Scientist: The target is a Bacillaceae DHH family phosphoesterase: LAVSVNIAKFKGELLSSLEPRESGLAVFKLPKELLNEYGVSADETHTFVGIAGDIKGIHAWVFFVEEEDVIRVRLRSKGPVINEVAAQFNGGGHPMASGAKVYSWDEADQLIESLDQVCREFEG

The starting nanobody, numbered sequentially, is: QVQLVESGGGLVQPGRSLRLSCAASGYTISLSSVAWYRQAPGKQRELVASIYGASSTFYADSVKGRFTISRDNGKNTVYLQMNSLKPEDTAVYYCNVDAGEYWGQGTQVTVSS

Backbone model:
Amino acid sequence: LAVSVNIAKFKGELLSSLEPRESGLAVFKLPKELLNEYGVSADETHTFVGIAGDIKGIHAWVFFVEEEDVIRVRLRSKGPVINEVAAQFNGGGHPMASGAKVYSWDEADQLIESLDQVCREFEG
Amino acid sequence: QVQLVESGGGLVQPGRSLRLSCAASGYTISLSSVAWYRQAPGKQRELVASIYGASSTFYADSVKGRFTISRDNGKNTVYLQMNSLKPEDTAVYYCNVDAGEYWGQGTQVTVSS
Repeated sequence: LAVSVNIAKFKGELLSSLEPRESGLAVFKLPKELLNEYGVSADETHTFVGIAGDIKGIHAWVFFVEEEDVIRVRLRSKGPVINEVAAQFNGGGHPMASGAKVYSWDEADQLIESLDQVCREFEG
Repeated sequence: QVQLVESGGGLVQPGRSLRLSCAASGYTISLSSVAWYRQAPGKQRELVASIYGASSTFYADSVKGRFTISRDNGKNTVYLQMNSLKPEDTAVYYCNVDAGEYWGQGTQVTVSS
């Protein structure tokens, strides 16, 4: 899938800032200010939600994409079942690929802790 | 732009089959989770089936063994084969990619004798 230069640069920023948790969870927070800096719309983020999928040691990852009145959440996994976490936060989907919604960065942190626990309990 | 078009719905008798299609443009479904949801009158939209990766599938208990999700990457299309239809399957069926933001218009399935 071909992407524009600004998307490529944004992916570079996300990867260079990556700090995986010891559980194997990677978290990508995409606030409006960051999206605007790179000229990336919230909708365009779907083109690279798979960004962490081939990184060793990452079991699951999550995008928090800020919009006007909601933070859209996209969850991905290479092993841990994550769709039950998504269901706790107004979402759901496939056990390995789900979506959710949170309405504050504090709520995003709650989702992160739930997802982190799932990753810690995973015996893959 | 991402567009999803559902088709294949209709009025059928119980025990019959229908095949729904979801054609996508502006989005590569082979890289995504694609799901069928349904919404009956007065009810919340519920997940029916999903497919992720090459062949990882998930089905709600209510449709397991009767419905089959599949995709044709060459046509960028996902299908839902619905066999042994019951009146309880009456709903508008929607496809959705990546469990979130893009919804098609939906296709009505009505199962009645």

Which site is involved?

Colleague: It includes target strands carrying Arg72, Arg74, Arg76, Gly92 to His94 and Ala97 to Lys101, with nearby loops and helical His46 and Thr47. All structures and outcomes here are computed, not measured. The starting nanobody has no reliable placement.

Scientist: What about isoleucine in place of Gly100 and tyrosine in place of Glu101, in CDR3?

Colleague: Predicted affinity is much higher. Ile100 lies against target Gly91, Gly92 and Gly99 to Lys101, where glycines probably leave room for it. Tyr101 meets target Arg72 and Arg74 and hydrogen-bonds to the Val73 and Ala100 backbone. This becomes the parent sequence, which only a better variant replaces.

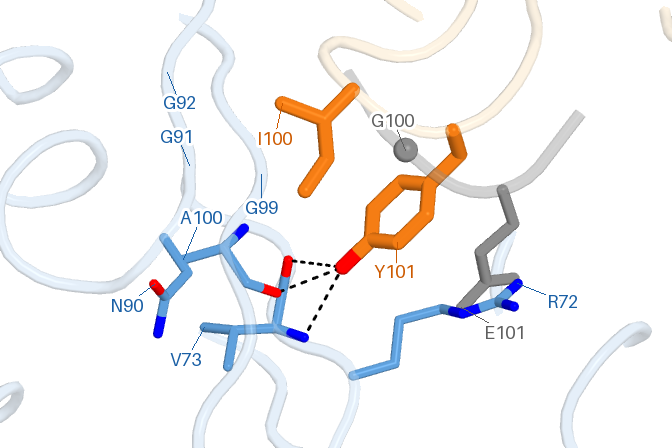
Ile100 and Tyr101 near target Arg72 and Gly92, with old side chains gray, new ones orange and target residues blue. Dashes in these pictures mark polar contacts in a single prediction; the text counts only contacts that most of the models share.

Scientist: And arginine in place of both Ala54 and Ser56, in CDR2?

Colleague: That is predicted to impair binding greatly. Ala54 has no consistent contact, while the Ser56 backbone hydrogen-bonds to target His94. The variant has no reliable placement; added positive charge may suit this arginine-rich site poorly.

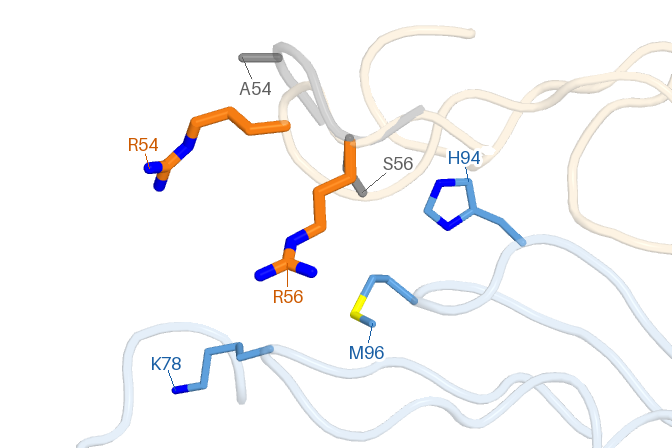
Arg54 and Arg56, overlaid on the parent pose, near target Lys78 and His94.

Scientist: Leucine in place of Ile100, with threonine in place of Tyr101?

Colleague: A much weaker binder is expected. Leu100 keeps only target Gly91 and Gly92, and Thr101 only Arg72, without the backbone hydrogen bonds. Both seem to cover the strands less well.

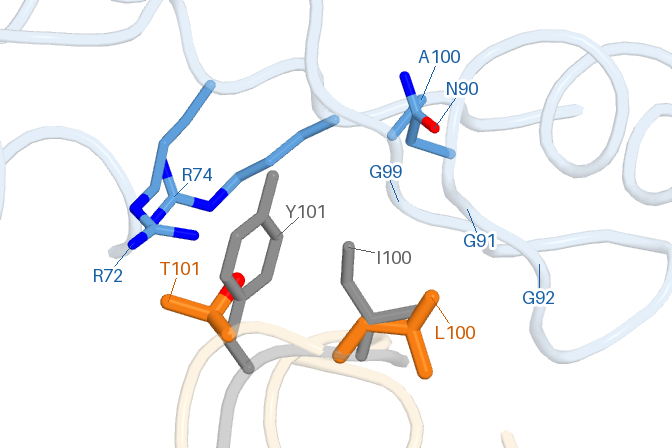
Leu100 and Thr101 near target Arg72, Gly91 and Gly92.

Scientist: In CDR1, phenylalanine in place of Tyr27 and arginine in place of Ser33?

Colleague: Predicted affinity is far lower. In the parent sequence, Tyr27 touches target His46, while Ser33 meets target His94 and hydrogen-bonds to the Ala97 backbone. The variant cannot be placed confidently, perhaps because arginine crowds the interface.

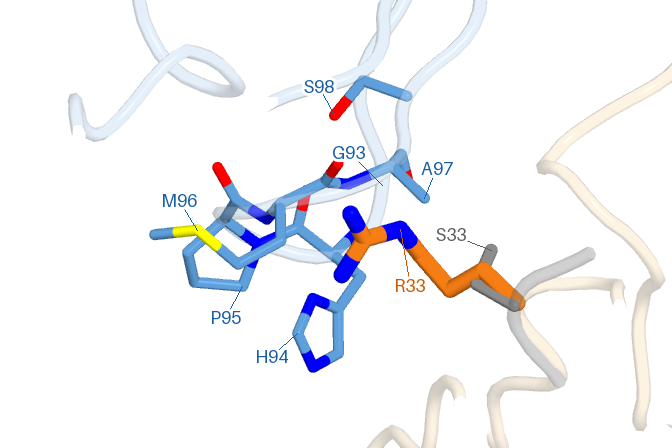
Arg33, overlaid on the parent pose, near target His94 and Ala97.

Scientist: Leucine in place of Ile51 and isoleucine in place of Phe58, in CDR2?

Colleague: These swaps are predicted to improve binding, and both are carried forward. Position 51 still grazes target His94 and position 58 still rests on target Pro95, so the contacts don't explain the gain.

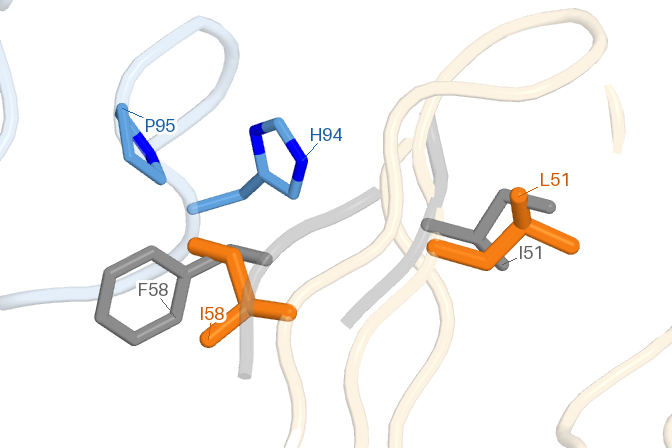
Leu51 and Ile58 with target His94 and Pro95.

Scientist: Asparagine in place of Ser33, with phenylalanine in place of Tyr101?

Colleague: Predicted affinity is higher, and both join the parent sequence. Asn33 stays against target His94. Phe101 gives up tyrosine's hydrogen bonds but adds target Gly99 and Lys101 to its arginine contacts. Broader packing may help, though neither swap is isolated.

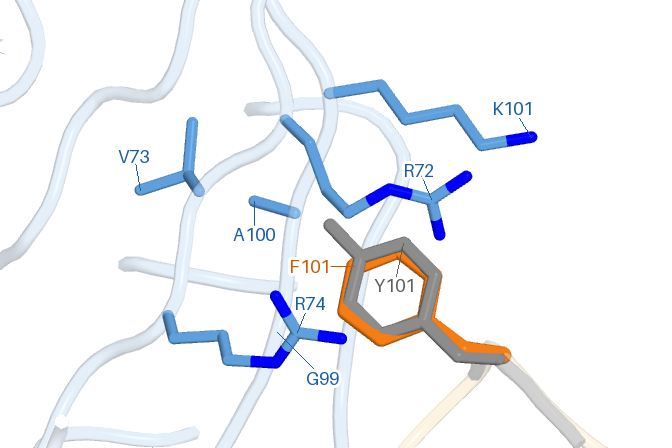
Phe101 near target Arg72, Arg74, Gly99 and Lys101.

Scientist: What about glutamine in place of both Asn33 and Phe101?

Colleague: That is expected to be a far weaker binder. Gln33 still touches target His94. Gln101 hydrogen-bonds to target Arg72 and the Val73 backbone but loses Arg74, Gly99 and Lys101, suggesting polar bonds don't replace the ring's packing.

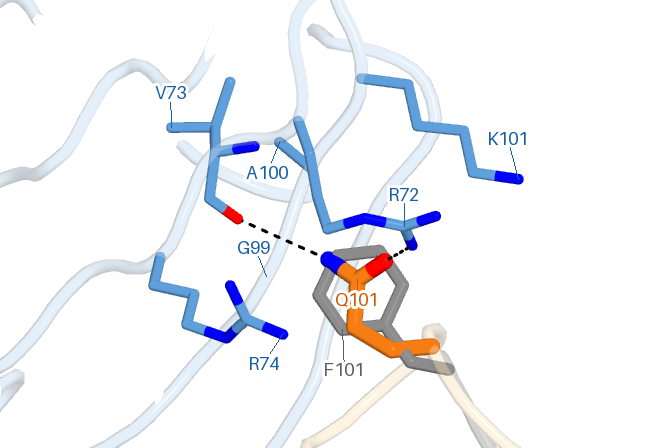
Gln101 near target Arg72 and Val73.

Scientist: Leucine in place of Ile58, and serine in place of CDR3's Asp98?

Colleague: Predicted affinity falls steeply, with no dependable pose. Ile58 normally rests on target Pro95, and Asp98 forms salt bridges with target Arg74 and Arg76. Losing that charge pairing is a plausible cause.

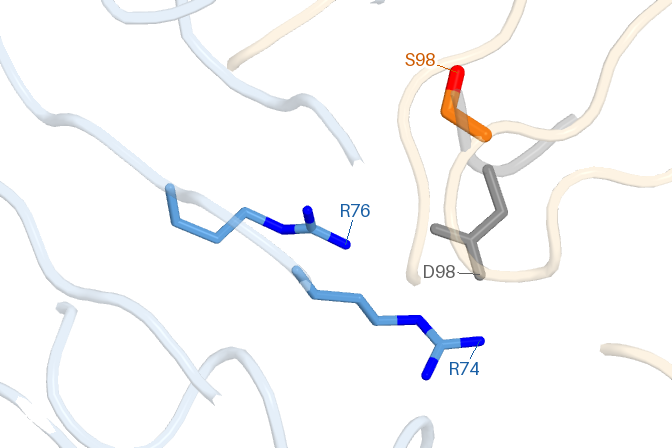
Ser98, overlaid on the parent pose, near target Arg74 and Arg76.

Scientist: Glutamine in place of CDR2's Tyr52, and glutamate in place of Ile100?

Colleague: The pair is predicted to impair binding severely. Gln52 keeps target His94 but loses Met96 and Ala97. Glu100 hydrogen-bonds to the target backbone at Gly92 and Gly93 but sheds most of isoleucine's packing. Burying a charge there may be costly.

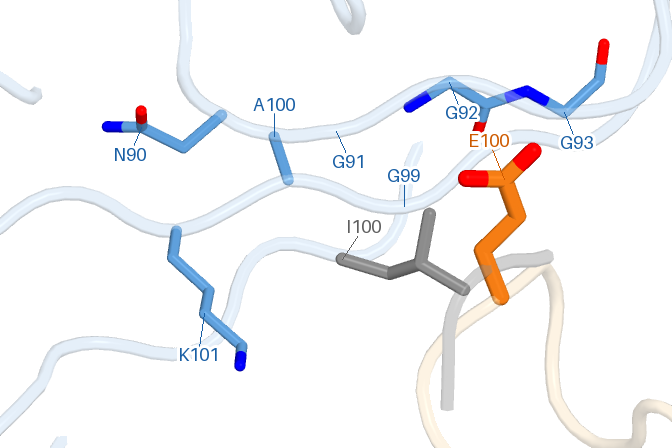
Glu100 near target Gly92 and Gly93.

Scientist: Alanine in place of CDR2's Ser50, with isoleucine in place of Asp98?

Colleague: Much weaker binding is expected, and no convincing pose emerges. Ser50 only brushes target His94, so suspicion again falls on removing Asp98's salt bridges.

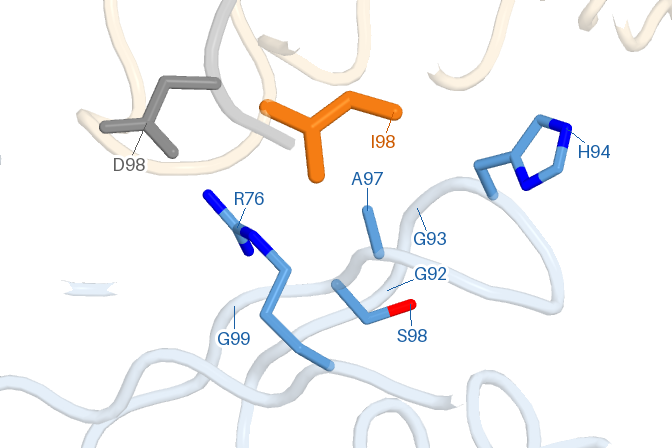
Ile98, overlaid on the parent pose, near target Arg76 and Ser98.

Scientist: Phenylalanine in place of Leu31 and tryptophan in place of Asn33, in CDR1?

Colleague: Predicted affinity is much lower. Phe31 trades target Leu1 for His46 and Thr47, and Trp33 adds target Gly93 and Ala97. However, binder Phe101 loses target Arg74, so the extra bulk may unsettle CDR3.

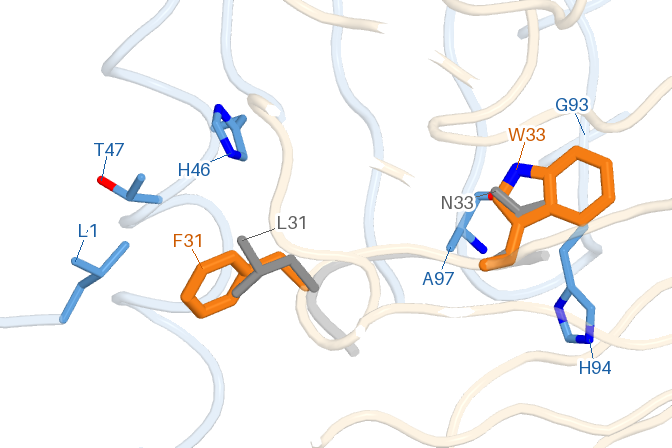
Phe31 and Trp33 near target His46, Thr47 and His94.

Scientist: In CDR3, leucine in place of Ala99 and lysine in place of Tyr102?

Colleague: This variant is expected to bind far more weakly, and its placement is uncertain. Ala99 sits against target Ser98, while Tyr102 skims target Arg74. Leucine may not fit, or the arginines may repel lysine.

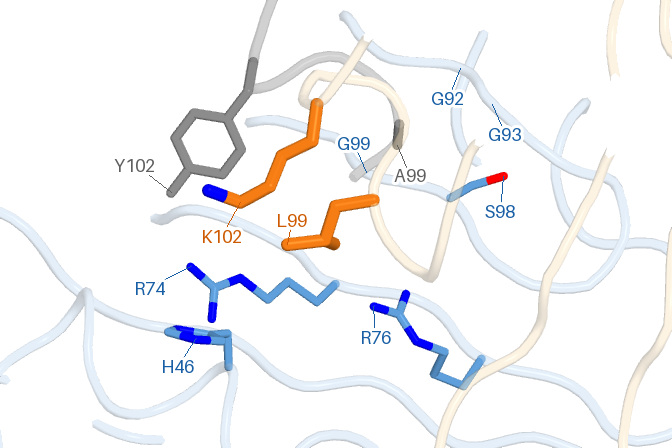
Leu99 and Lys102 with target Arg74 and Ser98.

Scientist: Valine in place of Asn33, with phenylalanine back in place of Ile58?

Colleague: Predicted affinity drops sharply. Val33 adds target Ala97, but Phe58 loses target Pro95, and binder Leu31 loses its backbone hydrogen bond to target Arg76. Phenylalanine reaches that proline in an earlier parent sequence, so context probably matters.

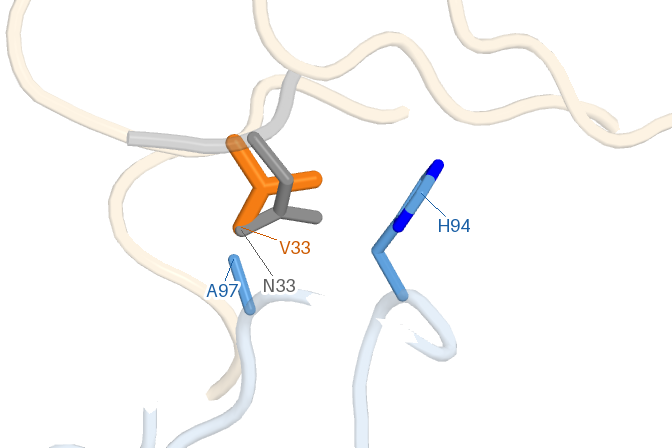
Val33 near target His94 and Ala97.

Scientist: Threonine in place of Ser56, and methionine in place of Phe101?

Colleague: These are predicted to impair binding greatly. Thr56 keeps the backbone hydrogen bond to target His94 but loses the side-chain one. Met101 retains only target Arg72; a flexible chain may substitute poorly for a flat ring.

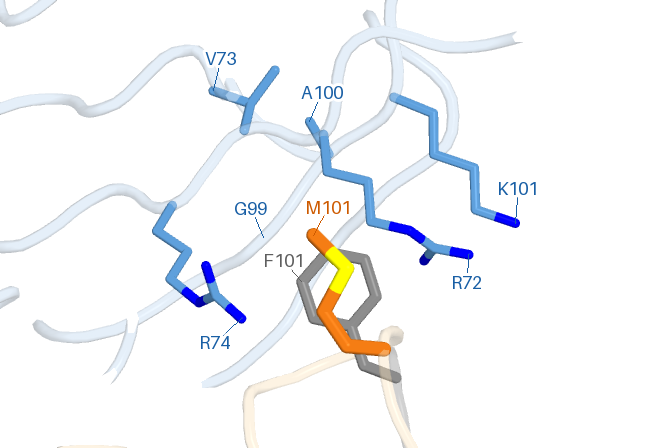
Met101 near target Arg72 and Arg74.

Scientist: Serine in place of Tyr52, with tryptophan in place of Tyr102?

Colleague: A far weaker binder is expected, with no trustworthy pose. Serine is probably too small to span target His94, Met96 and Ala97 as Tyr52 does, though enlarging peripheral Tyr102 could also contribute.

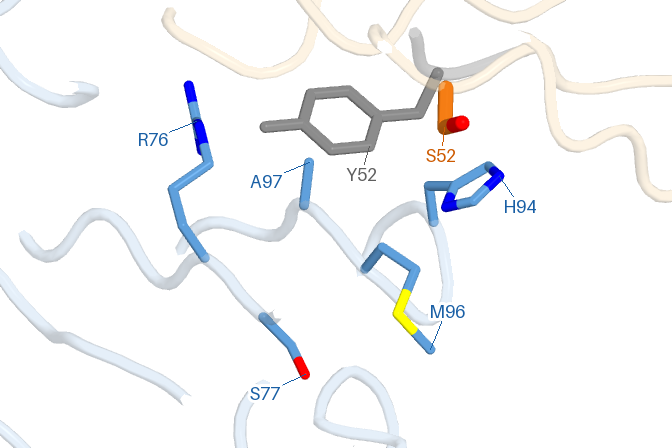
Ser52, overlaid on the parent pose, near target His94, Met96 and Ala97.

Scientist: Valine in place of Leu51, and arginine in place of Tyr102?

Colleague: Predicted affinity is far lower. Val51 still grazes target His94, while Arg102 loses the light touch on target Arg74. Binder Ile100 leaves target Gly91 and Gly92, suggesting the interface shifts.

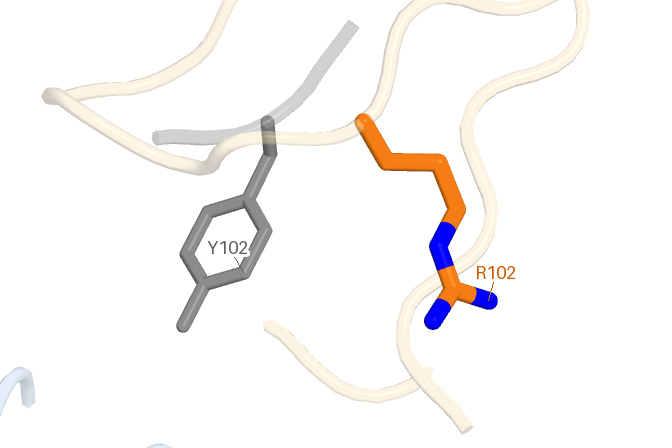
Arg102, with the parent binder overlaid on the new pose and no target residue close enough to draw.

Scientist: Valine in place of Ile58, with glutamate in place of Phe101?

Colleague: That is predicted to weaken binding greatly. Val58 keeps target Pro95. Glu101 forms a salt bridge with target Arg72 but loses the ring's other contacts, which the charge pairing apparently cannot offset.

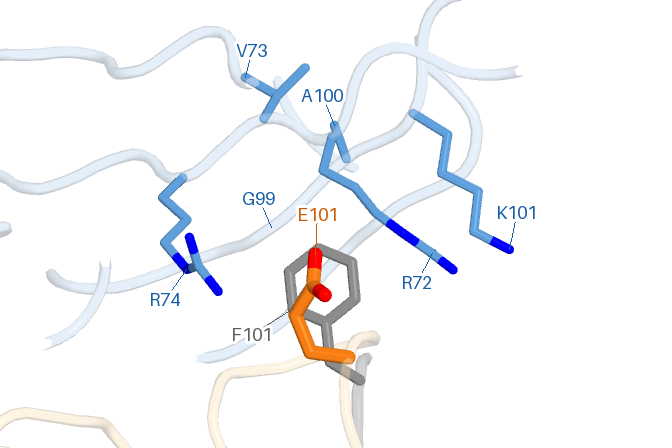
Glu101 near target Arg72 and Arg74.

Scientist: Which design is best overall?

Colleague: The one carrying Asn33, Leu51, Ile58, Ile100 and Phe101, with a confidently modelled interface and far higher predicted affinity than the start: QVQLVESGGGLVQPGRSLRLSCAASGYTISLSNVAWYRQAPGKQRELVASLYGASSTIYADSVKGRFTISRDNGKNTVYLQMNSLKPEDTAVYYCNVDAIFYWGQGTQVTVSS

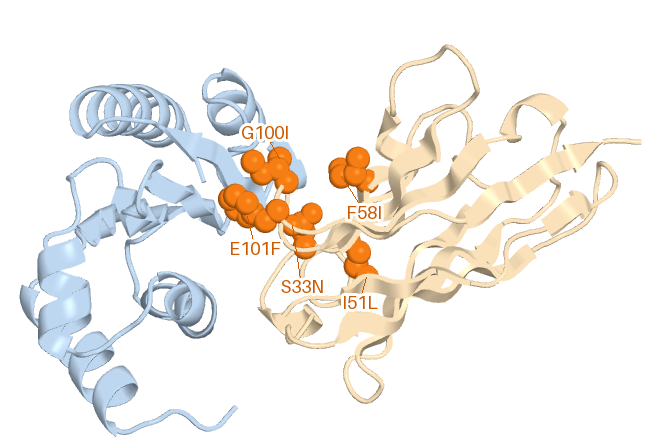
The final complex, with target pale blue, binder pale orange and side chains changed from the start as orange spheres.

Scientist: So what does this target want?

Colleague: In CDR3, the predictions favor Asp98 pairing with target Arg74 and Arg76, a small Ala99, Ile100 on the glycine-rich patch, and an aromatic ring at 101 against target Arg72 and Arg74. Around target His94 and Pro95, they favor the binder's compact, polar Asn33 and Ser56, aromatic Tyr52 and aliphatic Ile58. Binder Tyr27 and Leu31 add hydrophobic packing.

They disfavor added positive charge, bulk at binder position 33, and trading packing at 100 or 101 for polar bonds. Since the swaps all come in pairs, each single-position preference remains an inference.